Researcher: The surface this binder covers, on a bacterial peptidyl-prolyl cis-trans isomerase, takes in an exposed strand edge and the strands and loops around it. The binder is a 65-residue miniprotein with three helices, a short strand and a tail.

The target sequence is: MKAAGLPEIQKGSEVTFHYQLTVDSKLVDSSPAGSPLTYVQGSGQMIPGLEEQMKGLKKGSKKKFSVPPEKGYGPVNPQAFQNVPLKSFRKAKGLKVGTIVSGKFSGSPIQARVIAIEDKNVTLDLNHPLAGKTLQFDVEVLKVAPPQWPGRHTVK

The starting binder is: SIEEMLEFMKRLRRAALAGDLEEFKKVMKEEEDKGNFVEFGAVESDEEAFKLWQELAEKYKIPFQ

In silico complex, binder last:
Amino acid sequence: MKAAGLPEIQKGSEVTFHYQLTVDSKLVDSSPAGSPLTYVQGSGQMIPGLEEQMKGLKKGSKKKFSVPPEKGYGPVNPQAFQNVPLKSFRKAKGLKVGTIVSGKFSGSPIQARVIAIEDKNVTLDLNHPLAGKTLQFDVEVLKVAPPQWPGRHTVK
Amino acid sequence: SIEEMLEFMKRLRRAALAGDLEEFKKVMKEEEDKGNFVEFGAVESDEEAFKLWQELAEKYKIPFQ
């Protein structure tokens, strides 16, 4: 009997879904038509608030929900603002507030956003771009499949 | 805008995870020319930048695909 109907999303499920993400009343991200997102429930691939809301959903489920920063990309960390010399940039042409920078800082890979440019210094924000933001999701589950063993990362 | 930043980051992340250095270089060059992306620090080559971005992509959580 298909008594439970379609399989529910649970730890180990391989899930394919579409989403729209709105922040501050603006659509900031979405899965394109024909290019849904695939992940494994419980793998840590997704932000915790999104994964929590997906649990128990089935193929065909549609759900709207909010994810607060603490369950999304975290609060803004004030210690993640760094002031660096302008000469640290290989090419400074076109550098402006909002520019994404990446590279090595103290031997570690970093990604940051330029938030201020001064005469000889640039202030970088190493926070995730969505840190501190409440995330408004609209999701539609397209497929729920049992885990493929051994528990590999999500196939691209 | 934040939308444009996220889309740029998604394109680079997709190229990095696919191992597609040529697409990565193309996207990076396009955005560098617009002032949306700049390499920072002592990154020696496009290949090094690619590996650093691959490492960063593994740290970013979905939905950035």
């Amino acid at each position: 009997m298909k008594a439970a109907g379609l399989p529910e999303i649970q730890k180990g499920s391989e899930v394919t879904f579409h989403y729209q993400l709105t922040v501050d009343s603006k659509l900031v991200d979405s899965s394109p038509a024909g290019s849904p997102l695939t992940y494994v429930q419980g793998s840590g691939q997704m932000i915790p608030g999104l994964e929590e809301q997906m649990k128990g959903l089935k193929k065909g489920s549609k759900k709207k929900f909010s994810v607060p920063p603490e369950k999304g990309y975290g609060p803004v960390n004030p210690q993640a603002f760094q002031n660096v010399p302008l000469k640290s940039f290989r090419k400074a042409k076109g550098l402006k507030v909002g520019t994404i920078v990446s590279g090595k800082f103290s031997g570690s890979p970093i990604q940051a956003r330029v938030i201020a440019i001064e005469d000889k210094n640039v202030t970088l924000d190493l926070n995730h771009p969505l840190a501190g933001k409440t995330l408004q999701f609209d999701v539609e589950v397209l497929k729920v499949a049992p885990p493929q063993w051994p528990g590999r990362h999500t196939v691209k | 805008s934040i939308e444009e930043m996220l889309e740029f980051m998604k394109r680079l992340r997709r190229a990095a995870l696919a191992g597609d250095l040529e697409e990565f270089k193309k996207v990076m060059k396009e955005e560098e020319d617009k002032g949306n992306f700049v390499e920072f620090g002592a990154v020696e080559s496009d290949e090094e930048a690619f590996k650093l971005w691959q490492e960063l992509a593994e740290k970013y959580k979905i939905p950035f695909q």

Modeller: The structures and binding effects are all a model's predictions, presumably sensible but never measured. Each mutant is compared with the working design, the best binder up to that point.

Researcher: What does M5E+E39Y do to the starting binder?

Modeller: Predicted binding is stronger, and this becomes the working design. In the first helix, E5 keeps methionine's contacts with target I100, R113 and P129 and adds a salt bridge to that arginine. On the strand, Y39 gives up a salt bridge to target R90 and only grazes the surface. The new charge pair plausibly helps, but neither mutation is tested alone.

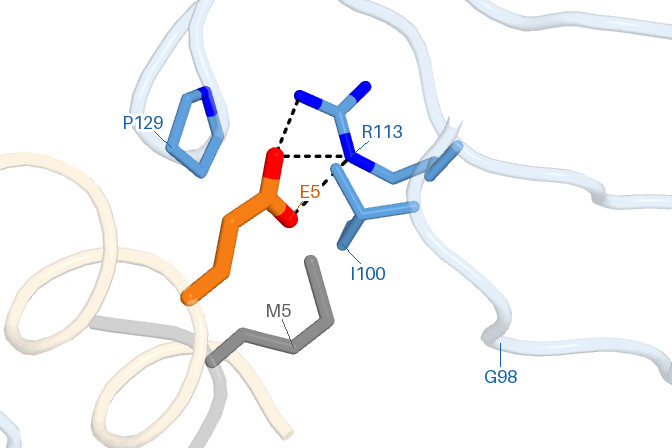
Binder mutation M5E beside target I100, R113 and P129, with the old side chain gray, the new one orange and target residues blue. In every panel, a dashed line is a polar contact in that particular model; some don't hold up in repeat predictions, and the text doesn't count them.

Researcher: How about L6F+F8N+N36G?

Modeller: Predicted affinity falls sharply. In the first helix, L6 lies against target V28, P129 and L130, and F8 against target I100, whose backbone pairs with binder N36. The mutant cannot be placed reliably, so its contacts are unknown. Disturbed hydrophobic packing and a floppier loop are both possible causes.

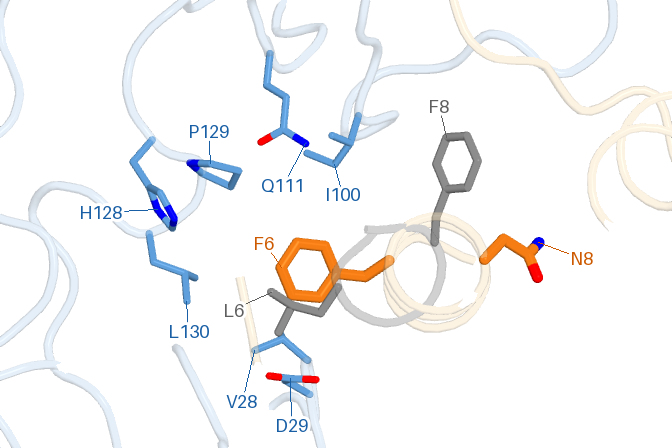
Binder mutations L6F+F8N with target V28, I100, P129 and L130.

Researcher: And E3H+G35S+F40Y?

Modeller: Predicted binding is much weaker, again with no dependable placement. In the working design, E3 forms a salt bridge with target K26, the G35 backbone bonds to target K96 and T99, and F40 sits among target F89, V101, I110 and L124. A tyrosine hydroxyl may suit that greasy pocket poorly, though any of the three could be responsible.

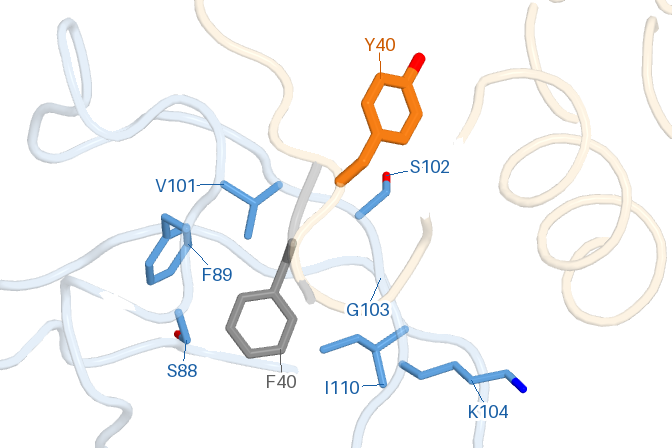
Binder mutation F40Y among target F89, V101 and I110.

Researcher: What happens with E32M+F37V+V38A?

Modeller: Predicted affinity rises, and all three carry forward. On the strand, V37 retains little of phenylalanine's contact with target I100 through S102. A38 loses side-chain contact with target L95 and T99 but keeps its backbone hydrogen bonds to target I100 and S102. M32, in the second helix, just brushes target K91. These contacts do not explain the gain, although strand pairing survives the smaller side chains.

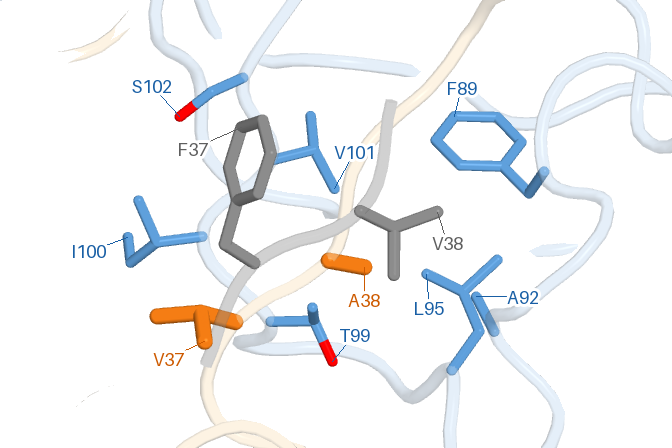
Binder mutations F37V+V38A beside target L95, T99, I100 and S102.

Researcher: What about I2Y+L56K?

Modeller: This mutant has weaker predicted binding. Near the binder's N-terminus, where isoleucine made little contact, Y2 reaches target V23, D24, P129, L130 and K133. In the third helix, however, K56 loses most of leucine's contact with target P109, I110 and Q111. Losing that nonpolar cover may outweigh what tyrosine adds.

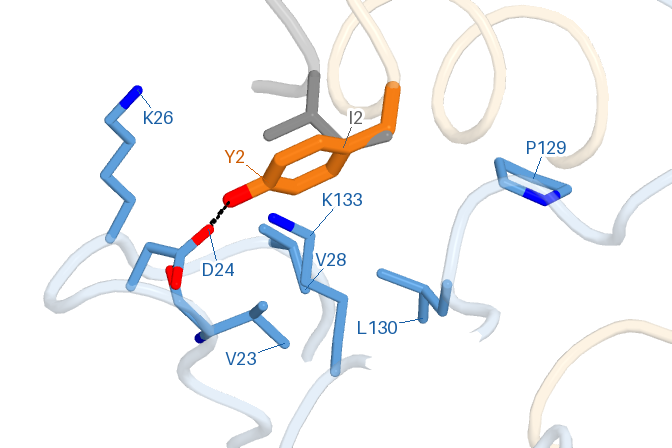
Binder mutation I2Y with target V23, D24, P129, L130 and K133.

Researcher: How does A42G+Y60E+I62L fare?

Modeller: Predicted binding is stronger, making this the working design. The tail shifts: L62 rests against target L37, Q45 and M46 and pairs its backbone with target Q45 and I47, taking over the I47 bond from binder P63. E60 hydrogen-bonds to target H128, which tyrosine simply leaned on. Loop position 42 has no lasting contact either way. The reseated tail is a likely reason, but no single mutation can be credited.

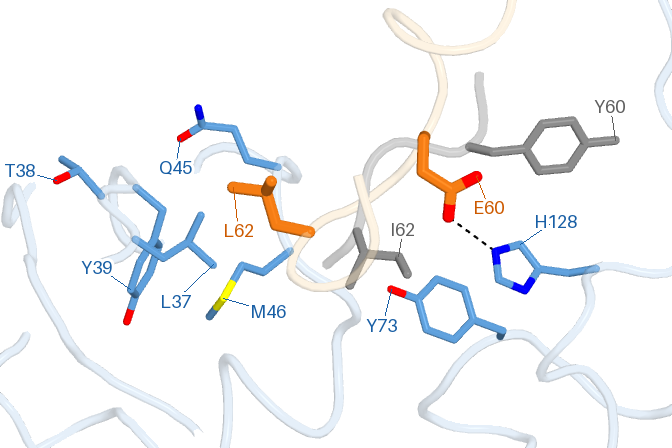
Binder mutations Y60E+I62L near target L37, Q45, M46 and H128, with the old binder laid onto the new pose.

Researcher: And A38S+E55P+E60R?

Modeller: There is a large fall in predicted affinity. S38 keeps the strand pairing, but R60 loses the hydrogen bond to target H128, and P55 loses a faint contact with target P109. Proline lacks the backbone hydrogen a helix needs, so it may also distort the third helix.

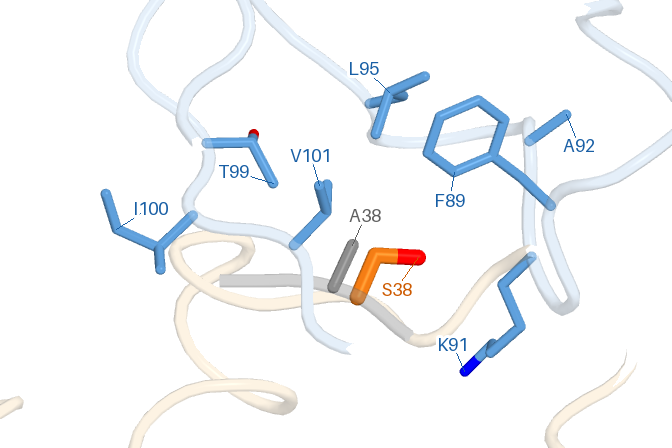
Binder mutation A38S near target F89, L95, T99 and I100.

Researcher: What comes of V37A+A38L+L62I?

Modeller: Predicted binding weakens. A37 remains marginal to the interface, and L38 adds contact with target L95 and T99. I62, though, loses leucine's packing and its backbone bonds to target Q45 and I47, merely skimming target Y73. The loosened tail could account for the result.

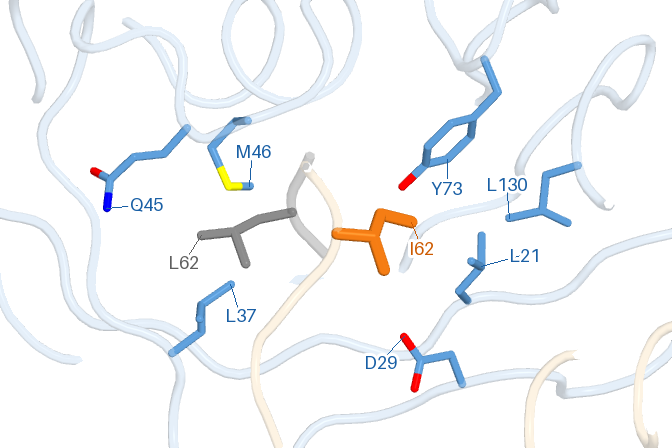
Binder mutation L62I with target L37, Q45, M46 and Y73.

Researcher: What about E5F+A38D+G41E?

Modeller: Predicted affinity falls. F5 touches target I100 and P129 but cannot make the salt bridge to target R113. D38 gains a hydrogen bond to the backbone of target K91, and E41, just past the strand, adds a backbone bond to target K104. These may not repay the lost charge pair and the cost of partly burying aspartate.

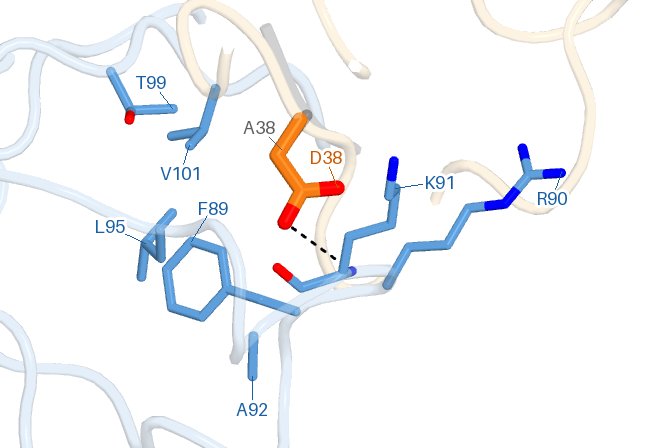
Binder mutation A38D beside target K91, L95 and T99.

Researcher: And N36S+A38Y+L52Y?

Modeller: Predicted binding is far weaker. S36 keeps its backbone bond, while Y38 presses along the target loop from K91 to L95 and hydrogen-bonds to it. Nearby, binder K34 and G35 lose their bonds to target K96 and T99. In the third helix, Y52 trades target S102 and G103 for K104. The ring at binder position 38 may gain its contacts by displacing its neighbours.

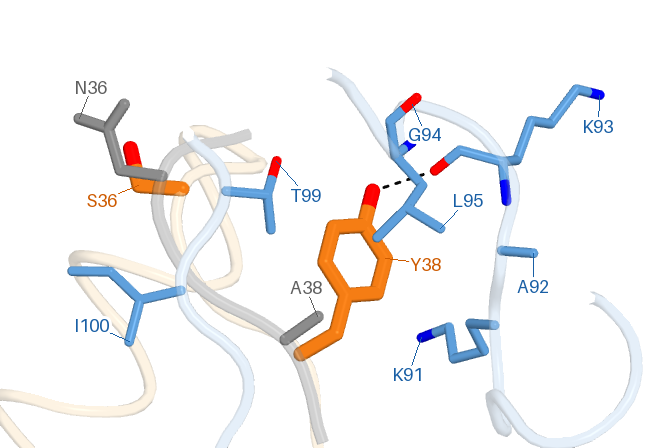
Binder mutations N36S+A38Y with target K91, K93, L95 and I100.

Researcher: How does G35P+L62Y compare?

Modeller: Predicted affinity falls steeply. P35 adds contact with target G94 and K96, and Y62 keeps leucine's partners while reaching target Y39. Binder K34 loses its bond to target K96, but the contacts hardly explain so large a fall. The turn into the binder's strand may need backbone angles that glycine adopts most easily.

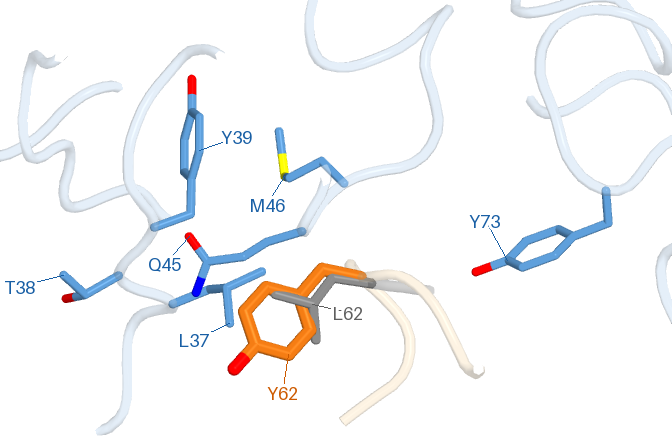
Binder mutation L62Y beside target L37, Y39, Q45 and M46.

Researcher: What does G35A+E44N+L52F do?

Modeller: It weakens predicted binding. A35 adds contact with target G94 and K96, loop residue 44 still only grazes target R90, and F52 loses leucine's contact with target S102. Replacing the turn's glycine or enlarging residue 52 might be costly, but the contacts do not settle it.

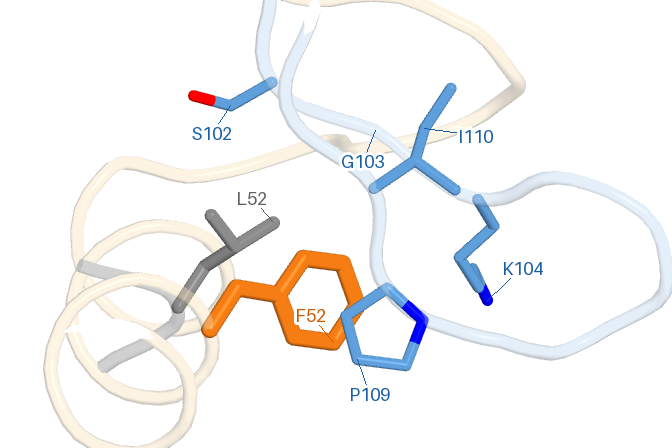
Binder mutation L52F with target S102, G103 and P109.

Researcher: And Y39K+E60W+L62I?

Modeller: Predicted affinity falls here too. K39 stays peripheral, and this time I62 preserves leucine's contacts. W60 loses the hydrogen bond to target H128 and makes only glancing contact, while binder K10 loses packing against target D29. The missing bond is a reasonable suspect.

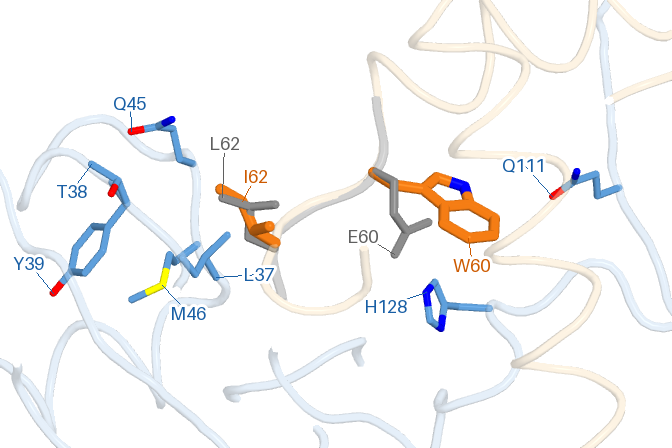
Binder mutations E60W+L62I near target L37, Q45, M46 and H128.

Researcher: What happens with N36L+L56F?

Modeller: Predicted binding is weaker. L36 retains the backbone bond to target I100, and F56 adds target S102 and I110 to leucine's partners, P109 and Q111. Binder K10 again loses packing against target D29, but the contacts offer no clear explanation.

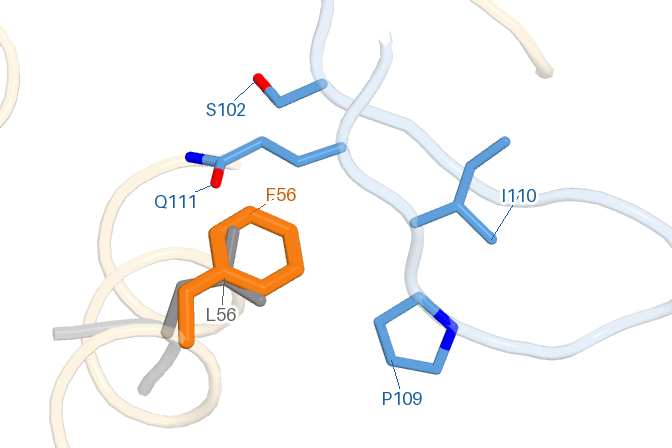
Binder mutation L56F against target S102, P109, I110 and Q111.

Researcher: How about Y39R+L52V+L62R?

Modeller: Predicted affinity is essentially unchanged, so the working design stays. R39 remains at the margin, and V52 touches target K104 in place of S102, G103 and P109. R62 keeps leucine's contacts and adds a hydrogen bond to the backbone of target T38. Arginine's long hydrocarbon stem may stand in for leucine, though opposing effects could also cancel.

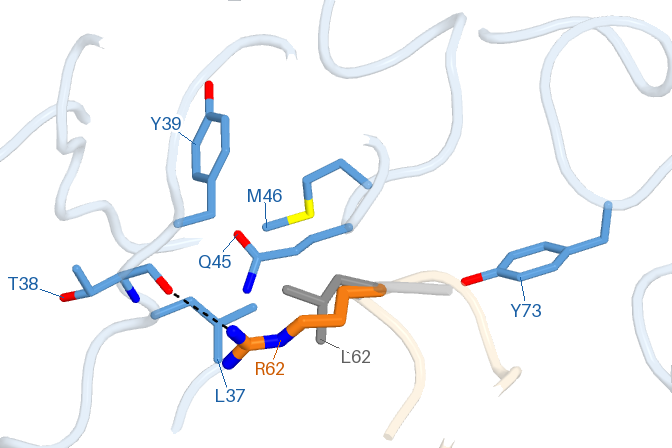
Binder mutation L62R beside target L37, T38, Q45 and M46.

Researcher: And F40V+L52R+K61E?

Modeller: The result is weaker predicted binding. V40 stays in the pocket but no longer reaches target L124. R52 hydrogen-bonds to target S102 but leaves P109. In the tail, E61 loses lysine's bond to the backbone of target G44 and its contact with target M46. An underfilled pocket may contribute, as may glutamate's inability to donate that hydrogen bond.

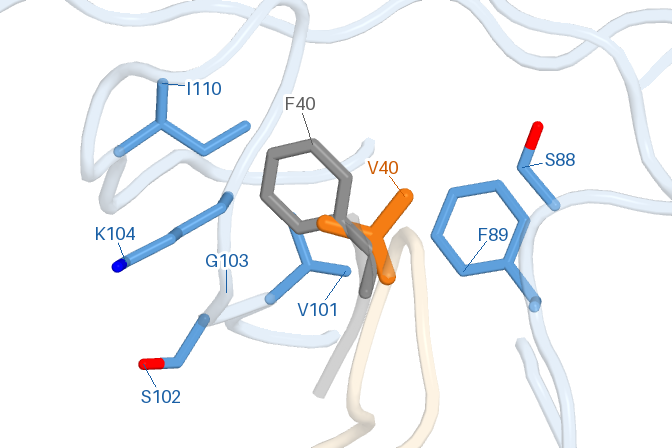
Binder mutation F40V among target S88, F89, V101 and I110.

Researcher: What about M32Y+L52V+F64Y?

Modeller: Predicted affinity rises, and the mutant becomes the working design. Where methionine had no lasting contact, Y32 lies against target K91 and K93, whose long side chains can suit an aromatic face. V52 meets target K104 and P109. In the tail, Y64 keeps phenylalanine's contacts with target Y73 and H128 and adds P129. The tyrosines plausibly help, but their effects are not separated from valine's.

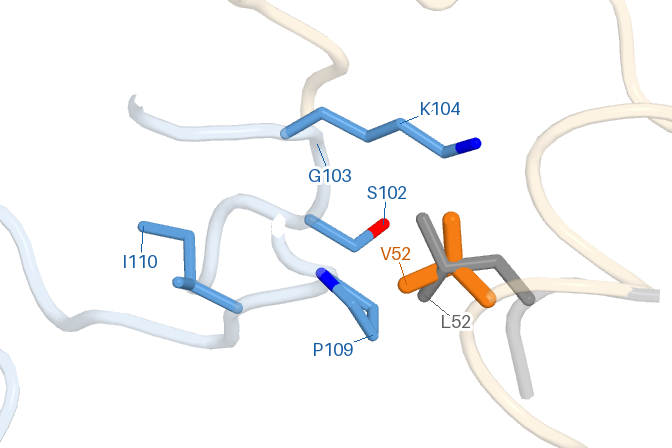
Binder mutation L52V with target G103, K104 and P109.

Researcher: Which design is best overall?

Modeller: That one, with much stronger predicted binding than the start and a confidently modelled interface. It carries M5E+E32Y+F37V+V38A+E39Y+A42G+L52V+Y60E+I62L+F64Y.

Its sequence is: SIEEELEFMKRLRRAALAGDLEEFKKVMKEEYDKGNVAYFGGVESDEEAFKVWQELAEKEKLPYQ

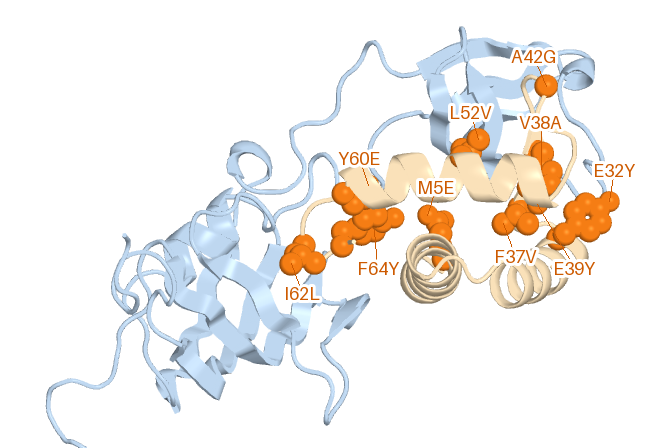
The whole final complex, with the target pale blue, the binder pale orange and side chains that differ from the start as orange spheres.

Researcher: So what does this target want from a binder?

Modeller: The predictions favor a strand paired with the backbone of target I100 and S102, with alanine at binder position 38, glycine at 35 in the preceding turn, and phenylalanine at 40 filling the hydrophobic pocket. In the helices, they favor glutamate at 5 facing target R113, nonpolar residues at 6, 8 and 9, tyrosine at 32, and modest aliphatic side chains at 52 and 56 over target P109. In the tail, they favor glutamate at 60 for target H128, lysine at 61, leucine at 62 with its backbone paired to target Q45 and I47, and an aromatic ring at 64.

Predicted binding is weaker in mutants that replace binder G35 or F40, enlarge A38, put rings at 52 or 56 or proline in the third helix, or give up the bonds made by E5 and E60. Since the mutations come in groups, each preference is an inference. Extra contact alone is a poor guide, because several bulkier side chains touch more of the target in mutants whose predicted affinity falls.